The surface this nanobody covers is a mostly helical patch with a short loop at one edge, where greasy leucines sit among charged and polar side chains. It belongs to a Myb/SANT-like DNA-binding domain-containing protein from Clupeocephala. Every structure and binding outcome here comes from computer modelling, with nothing measured in an assay.

Target: MADGSGSACGEVIFKWSRSAIEAFIKARIEKERLFTGEKNSALSAWKTILLELGLADKVTPQQARKKWDNLKKKYKELKCPPSGSGTDNGEATAATWPWFSLMDEALGN

Starting nanobody: QVQLQESGGGLVEAGGSLRLSCLGSGLISRVNAVGWFRQAPGKEREFVASILMSDGSTNYADSVKGRFTISRDNAKNTVYLQMSSLKPEDTAVYYCAGLDRSGDLVWGQGTQVTVSS

This is the structural model for those sequences.
Amino acid sequence: MADGSGSACGEVIFKWSRSAIEAFIKARIEKERLFTGEKNSALSAWKTILLELGLADKVTPQQARKKWDNLKKKYKELKCPPSGSGTDNGEATAATWPWFSLMDEALGN
Amino acid sequence: QVQLQESGGGLVEAGGSLRLSCLGSGLISRVNAVGWFRQAPGKEREFVASILMSDGSTNYADSVKGRFTISRDNAKNTVYLQMSSLKPEDTAVYYCAGLDRSGDLVWGQGTQVTVSS
């Protein structure tokens, strides 16, 4: 029964599995047209994505946006490492990050 | 406030068909999207199909693609799930859910679908 969710005391934490992240990225790509820049379009689009992934009662739209922003940040970092101190000590690369190719499909060009 | 009511569940033999209905006052005018979900005993609830109210576009879980069709009838404030080629693994309680304009998720009470082998 859906009515039993909504625990306010962080008792249930949704764990992003590899397949869940893949489905999330694909859904975001498929729903690109809903992110129009109009008032509240992004909120509505995230809610639609979460409904279709079966996550509407487990993940908030704000958490979905944050997850997407983090994926974008990681992708951009791996594609164009930031300038700065320049010392590298074995961090993830484009070849080792499981979602690089899918994110490149979403954001490349 | 949107209130949803499912109907159309029942017992059907494998290979058969059923049509589920989700009725709600204000369903077409006050809801951004409608989804069908299902929950089998001992399993987590899973997504089945969705329809966007803005343009009627649909999405389906891989397990039901080609067998299930979601549609709407705006005049009747009803969303349908036409289920064909039913399998025993489709046995579950089916719920419709509406995403209203305020962002609240509204659930129906559920309707039992049982597919005998």

Residues are numbered sequentially along each chain, without an antibody numbering scheme. At the start, the binder's A33 and framework F37 rest on target L51, and framework F47 and CDR2's N59 meet target E52. From CDR3, L99 lies against target K47 and L105 against target A56. This design is the current lead, and each trial mutates whichever binder holds that place.

Is S102->E/G103->D positive, negative or null for affinity?

Prediction: null, most likely. In CDR3, S102 makes a backbone hydrogen bond to target K47, while E102 finds no steady partner. D103 only grazes target S44 and K47, and binder D55 loses its salt bridge to target R33. Adding acids near a lysine brings no net gain here, and neither mutation is kept.

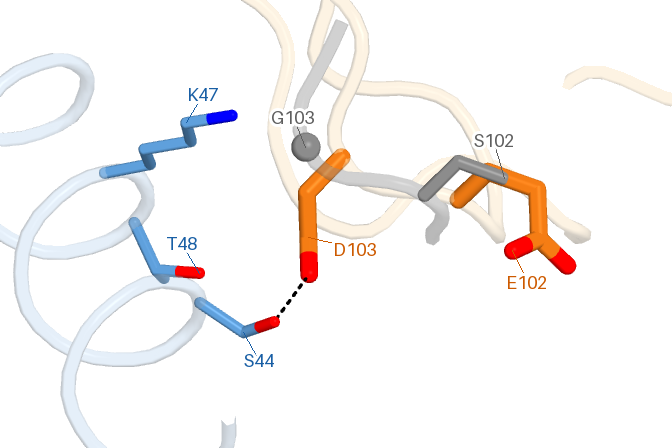
S102->E/G103->D overlaid near target S44, K47 and T48, with old side chains gray, new ones orange and target residues blue. These views use one predicted model apiece and draw its polar contacts as dashes; a bond that most other predictions lack is treated as absent in the text.

What does L99->F do to complex formation?

Prediction: complex formation is favoured. The leucine in CDR3 packs against target K47, and phenylalanine keeps that contact while also reaching L51. Its broad ring probably covers more of the nonpolar surface formed by the lysine's carbon chain and the neighbouring leucine. Binder A33 also gains target T48, and L105 gains target D57. F99 joins the current lead.

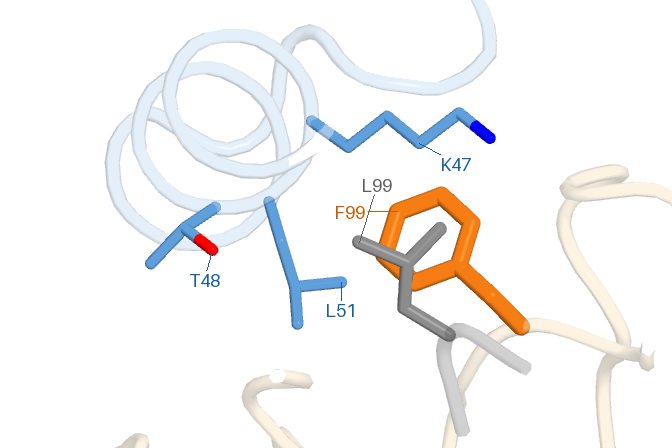
L99->F with target K47, T48 and L51.

Would S50->Y/L105->Y bind better or worse than the current lead?

Prediction: much worse. CDR2's S50 hydrogen bonds to target E52, and CDR3's L105 lies on the target loop at A56 and D57. With tyrosines at both positions, the model cannot place the binder reliably. Crowding is plausible, though either ring could be responsible.

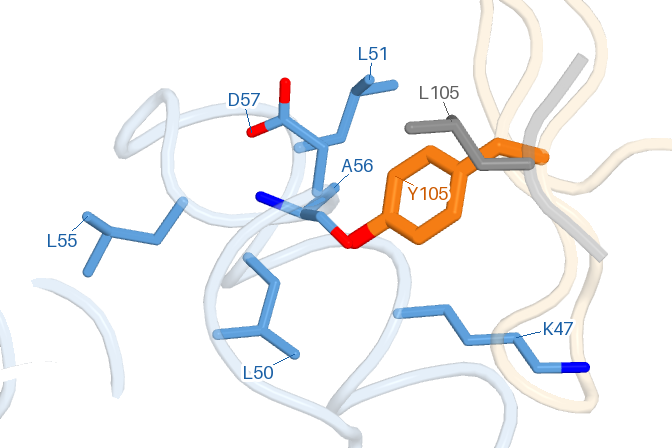
L105->Y overlaid near target L51, A56 and D57.

Is V34->W/L52->F an improvement or a regression?

Prediction: a regression. In the current lead, CDR1's V34 just brushes target L51 and CDR2's L52 rests on target L34. The variant has no dependable binding pose. Both replacements remain hydrophobic, so their size or shape may be the trouble.

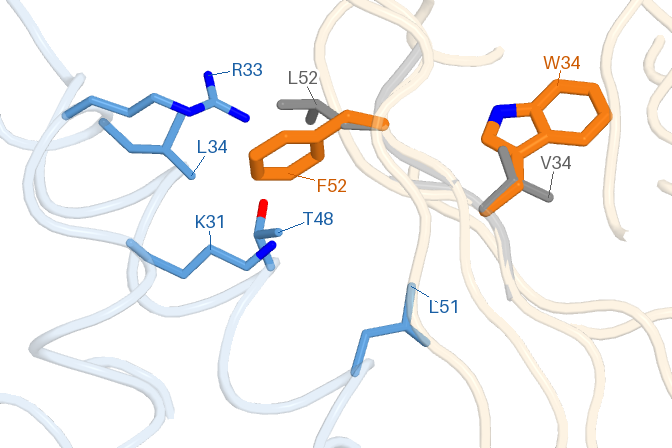
V34->W/L52->F overlaid near target L34, T48 and L51.

How does V31->L/F99->L rate for affinity: positive, negative or null?

Prediction: probably negative. CDR1's V31 skims target S44, whereas L31 holds no lasting contact. Back as leucine, position 99 touches target K47 and T48 but gives up L51. The binder shifts, with N32 gaining a hydrogen bond to target S44 and A33 leaving target T48. The decline fits the earlier benefit of F99, although L31 may contribute.

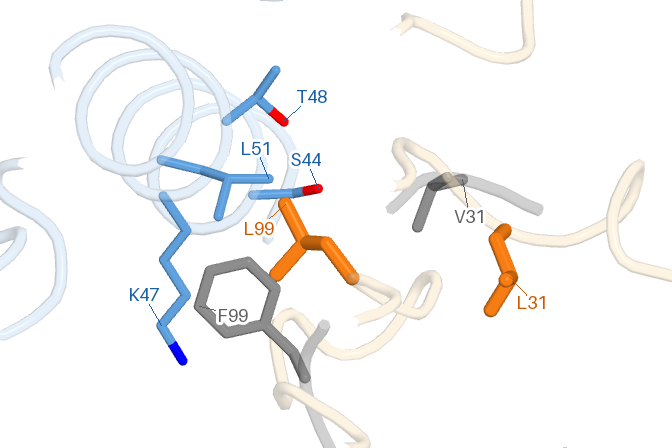
V31->L/F99->L with target S44, K47, T48 and L51.

How does V31->Y affect complex formation?

Prediction: it is strongly disfavoured. The valine makes only glancing contact with target S44, yet tyrosine leaves the binder without a credible pose. That light contact does not explain so large a loss. Perhaps a bigger side chain disturbs the shape of CDR1, which would also fit the leucine trial.

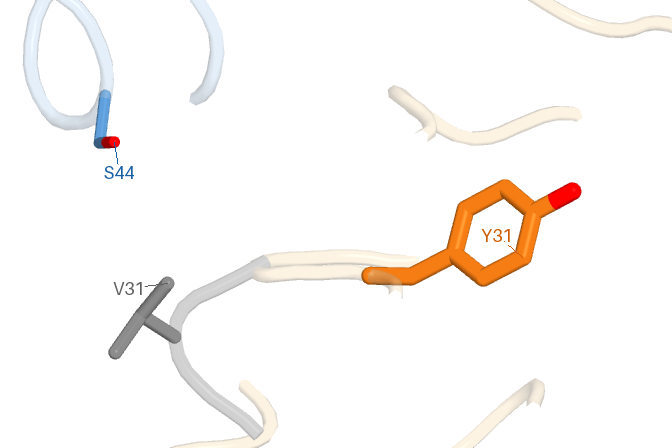
V31->Y overlaid near target S44.

Does L52->E bind better or worse than the current lead?

Prediction: worse. Binder L52 makes a leucine-to-leucine contact with target L34, and with glutamate the model settles on no clear arrangement. A charged group is costly to strip of water, so it is probably a poor match for this greasy spot.

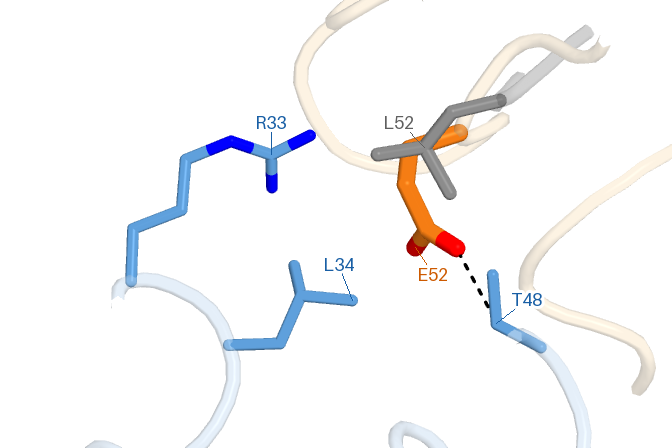
L52->E with target R33, L34 and T48.

For binding, is S50->A/A97->E a step forward or back?

Prediction: a step back. Alanine removes the hydroxyl that binder S50 offers target E52. At the base of CDR3, glutamate puts a charge where A97 lightly meets target L51. No trustworthy pose emerges, and either change could account for that.

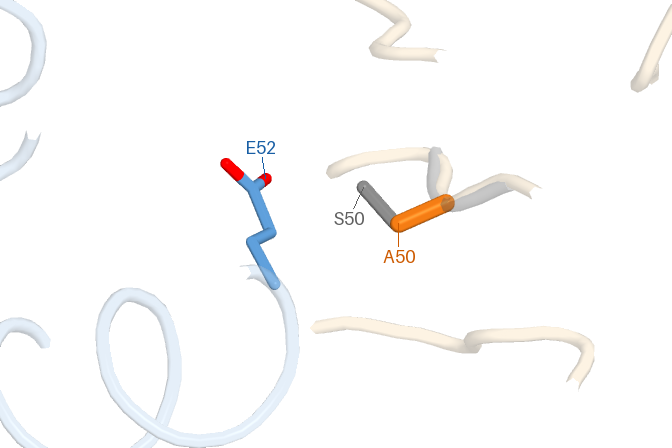
S50->A overlaid near target E52.

Is the effect of N32->D/S57->I on affinity positive, negative or null?

Prediction: most likely positive. Neither original residue has a steady target contact. Now CDR1's D32 packs against target K47 and forms a salt bridge with it, while CDR2's I57 settles on target L34. Charge meets opposite charge and hydrophobe meets hydrophobe, so the credit cannot be divided.

Binder F47 also picks up target L51, and F99 extends to target L50 and P61. The pair comes out ahead even though binder A33 leaves target T48 and S50 loses its hydrogen bond to target E52. Both mutations carry forward.

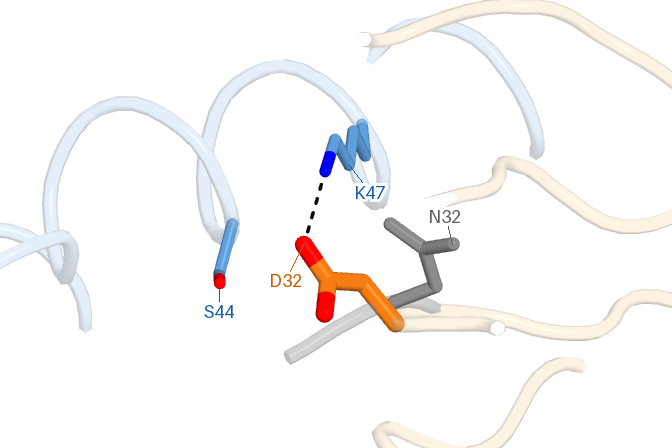
N32->D overlaid near target S44 and K47.

What happens to complex formation with G103->S/D104->R?

Prediction: it is favoured. In CDR3, G103 is only marginally in touch with target K47 and P61. Serine hydrogen bonds to K47 and packs against P61, while position 104 has no steady partner as either aspartate or arginine. The serine offers the visible explanation, but the charge reversal could matter too. Both enter the current lead.

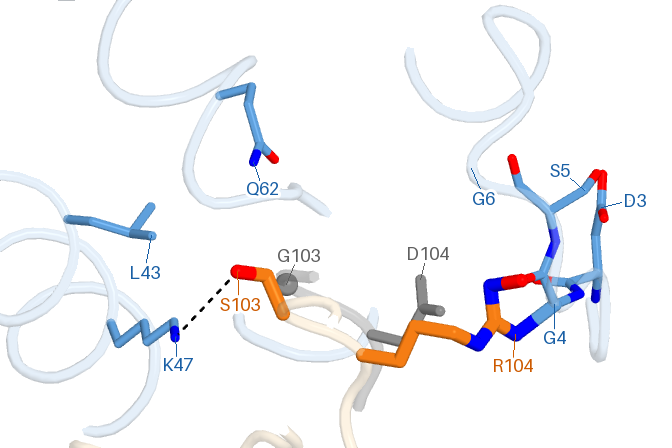
G103->S/D104->R with nearby target residues including L43, K47 and Q62.

Should D32->V/D100->S bind better or worse than the current lead?

Prediction: far worse. Binder D32 holds its salt bridge to target K47 and, in the current lead, a hydrogen bond to target S44. A valine side chain can make neither. CDR3's D100 only skirts K47, but replacing it removes another nearby negative charge. The variant cannot be placed with confidence, and the lost salt bridge is the likelier cause, though it is not tested alone.

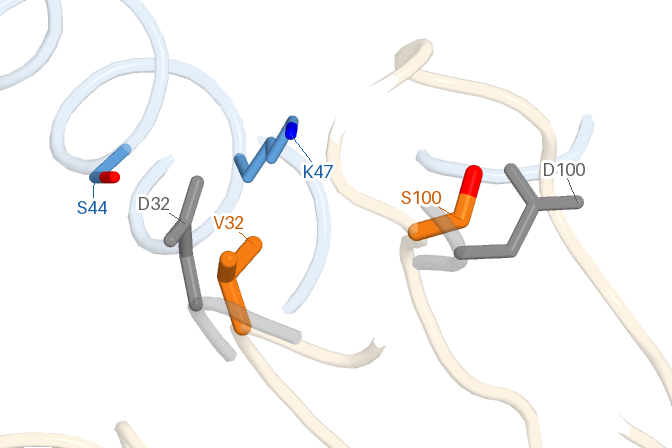
D32->V/D100->S with target S44 and K47.

Does S54->G count as an improvement or a regression?

Prediction: an improvement. This CDR2 position makes no steady contact with the target before or after, so contacts do not explain the gain. Glycine allows backbone angles that other residues resist and may let the loop sit more comfortably. The current lead takes on G54.

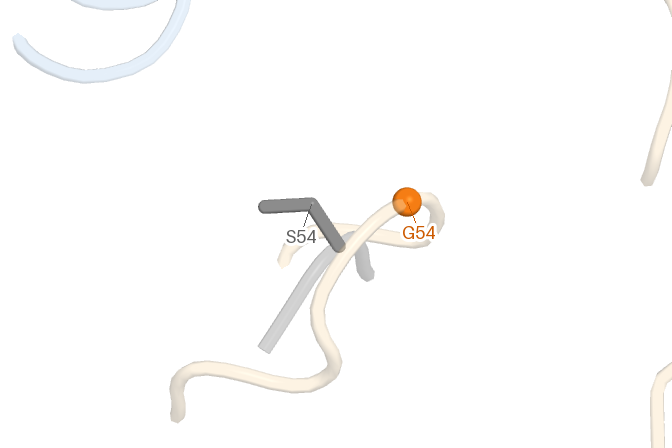
S54->G, with no target residue close enough to draw.

Would you rate F99->G/S103->D positive, negative or null for affinity?

Prediction: very negative, most likely. By now binder F99 spreads across target K47, L50, L51, A56 and P61, and S103 rests on P61. Glycine removes the whole ring, aspartate brings a charge beside the proline, and no convincing pose remains. Losing the ring probably matters most, though the pair cannot establish that.

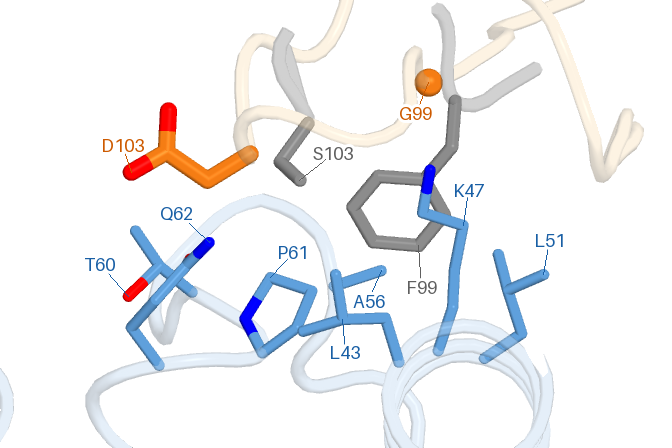
F99->G/S103->D with target K47, L51, A56 and P61.

How does complex formation respond to S50->N?

Prediction: it is heavily disfavoured. Binder S50 now only brushes target T48 and L51. Asparagine packs against L51, but binder N59 loses its hydrogen bond to target E52. The larger polar group may fit badly beside the leucine and unsettle its neighbours, so a closer contact is not necessarily a useful one.

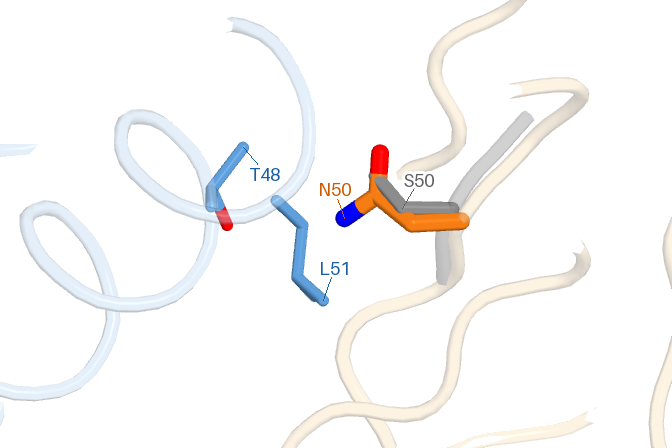
S50->N with target T48 and L51.

Will F99->Q bind better or worse than the current lead?

Prediction: worse. Glutamine touches target A56 and hydrogen bonds to its backbone, but it surrenders the ring's packing on K47, L50, L51 and P61. Binder A33 also loses contact with target K47. The new hydrogen bond apparently cannot replace broad nonpolar coverage, in keeping with every other comparison at position 99.

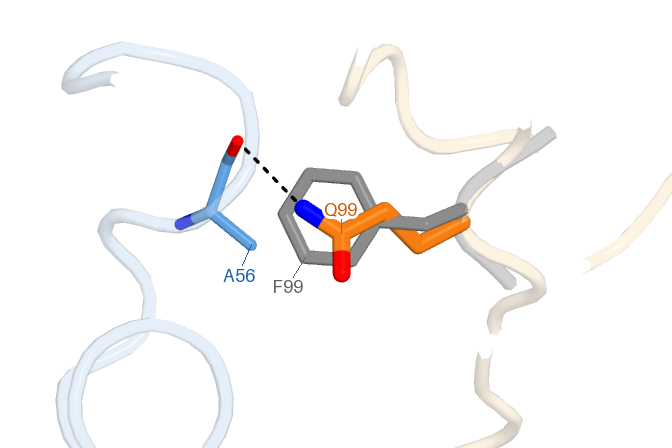
F99->Q overlaid near target A56.

In binding terms, is I57->V/D100->T a gain or a regression?

Prediction: neither, as it performs on par. The shorter V57 keeps only a faint touch on target L34, while T100 turns a marginal contact with target K47 into a backbone hydrogen bond. The effects may cancel, or both may be small. The current lead keeps I57 and D100.

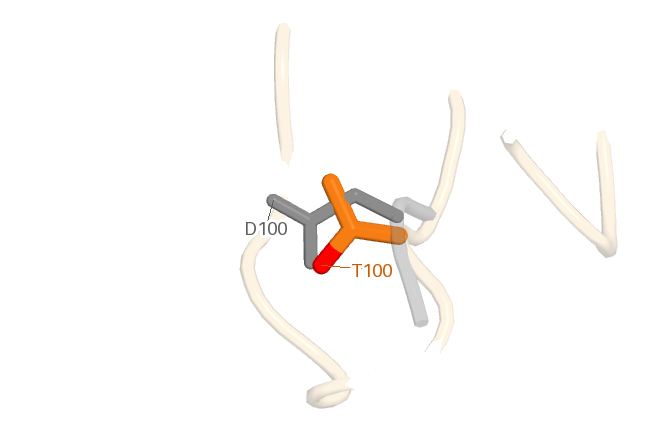
D100->T, with no target residue close enough to draw.

Is G35->R/L105->N positive, negative or null for affinity?

Prediction: strongly negative, most likely. CDR1's G35 sits at the fringe of target L51, and arginine adds both bulk and charge there. Asparagine replaces the leucine covering target A56 and D57 with a polar group. The model finds no reliable pose, and the two effects cannot be separated.

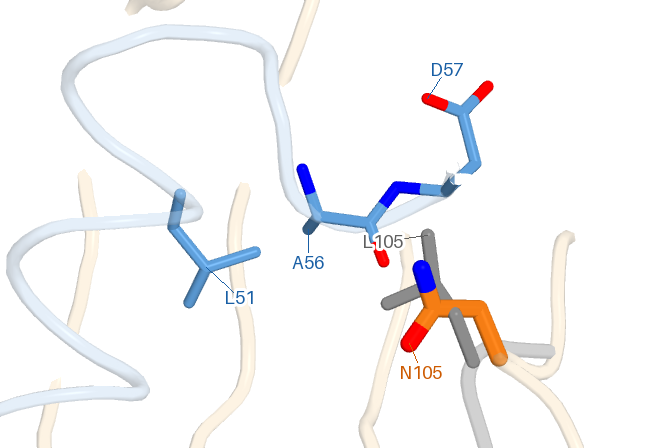
L105->N overlaid near target L51, A56 and D57.

The best design overall carries N32->D/S54->G/S57->I/L99->F/G103->S/D104->R. It is predicted to bind far better than the starting nanobody, though its modelled interface is only moderately confident.

Final nanobody: QVQLQESGGGLVEAGGSLRLSCLGSGLISRVDAVGWFRQAPGKEREFVASILMGDGITNYADSVKGRFTISRDNAKNTVYLQMSSLKPEDTAVYYCAGFDRSSRLVWGQGTQVTVSS

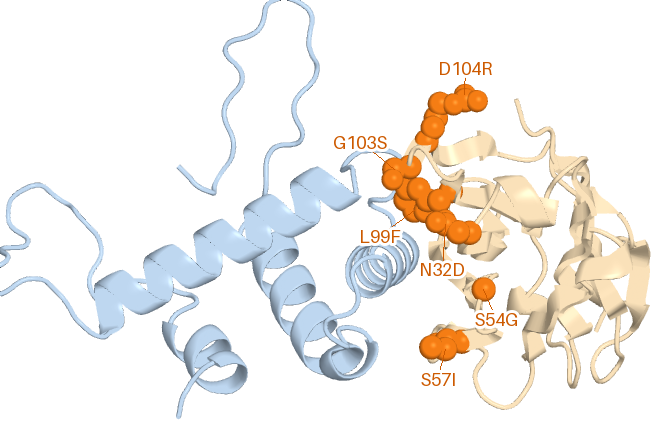
The final complex, with the target pale blue, the binder pale orange and side chains that differ from the start as orange spheres.

So what does this target want? The predictions favour nonpolar coverage around its L51, supplied by binder F37, F47 and especially F99, whose ring outperforms both leucine and glutamine. They also favour an acid at binder position 32 facing target K47 and an aliphatic side chain at 57 facing target L34, though these arrive together. Around that core, binder N59 hydrogen bonds to target E52, S103 rests on target P61, and L105 covers the target loop at A56 and D57. Glycine is preferred to serine at binder position 54.

The predictions argue against tyrosine at binder position 31, asparagine in place of the small S50, glutamate in place of L52, and giving up the ring at 99. More tentatively, since the evidence comes from paired mutations, they favour keeping L105 and avoiding bulk or charge at binder positions 34, 35 and 97, all of which border target L51.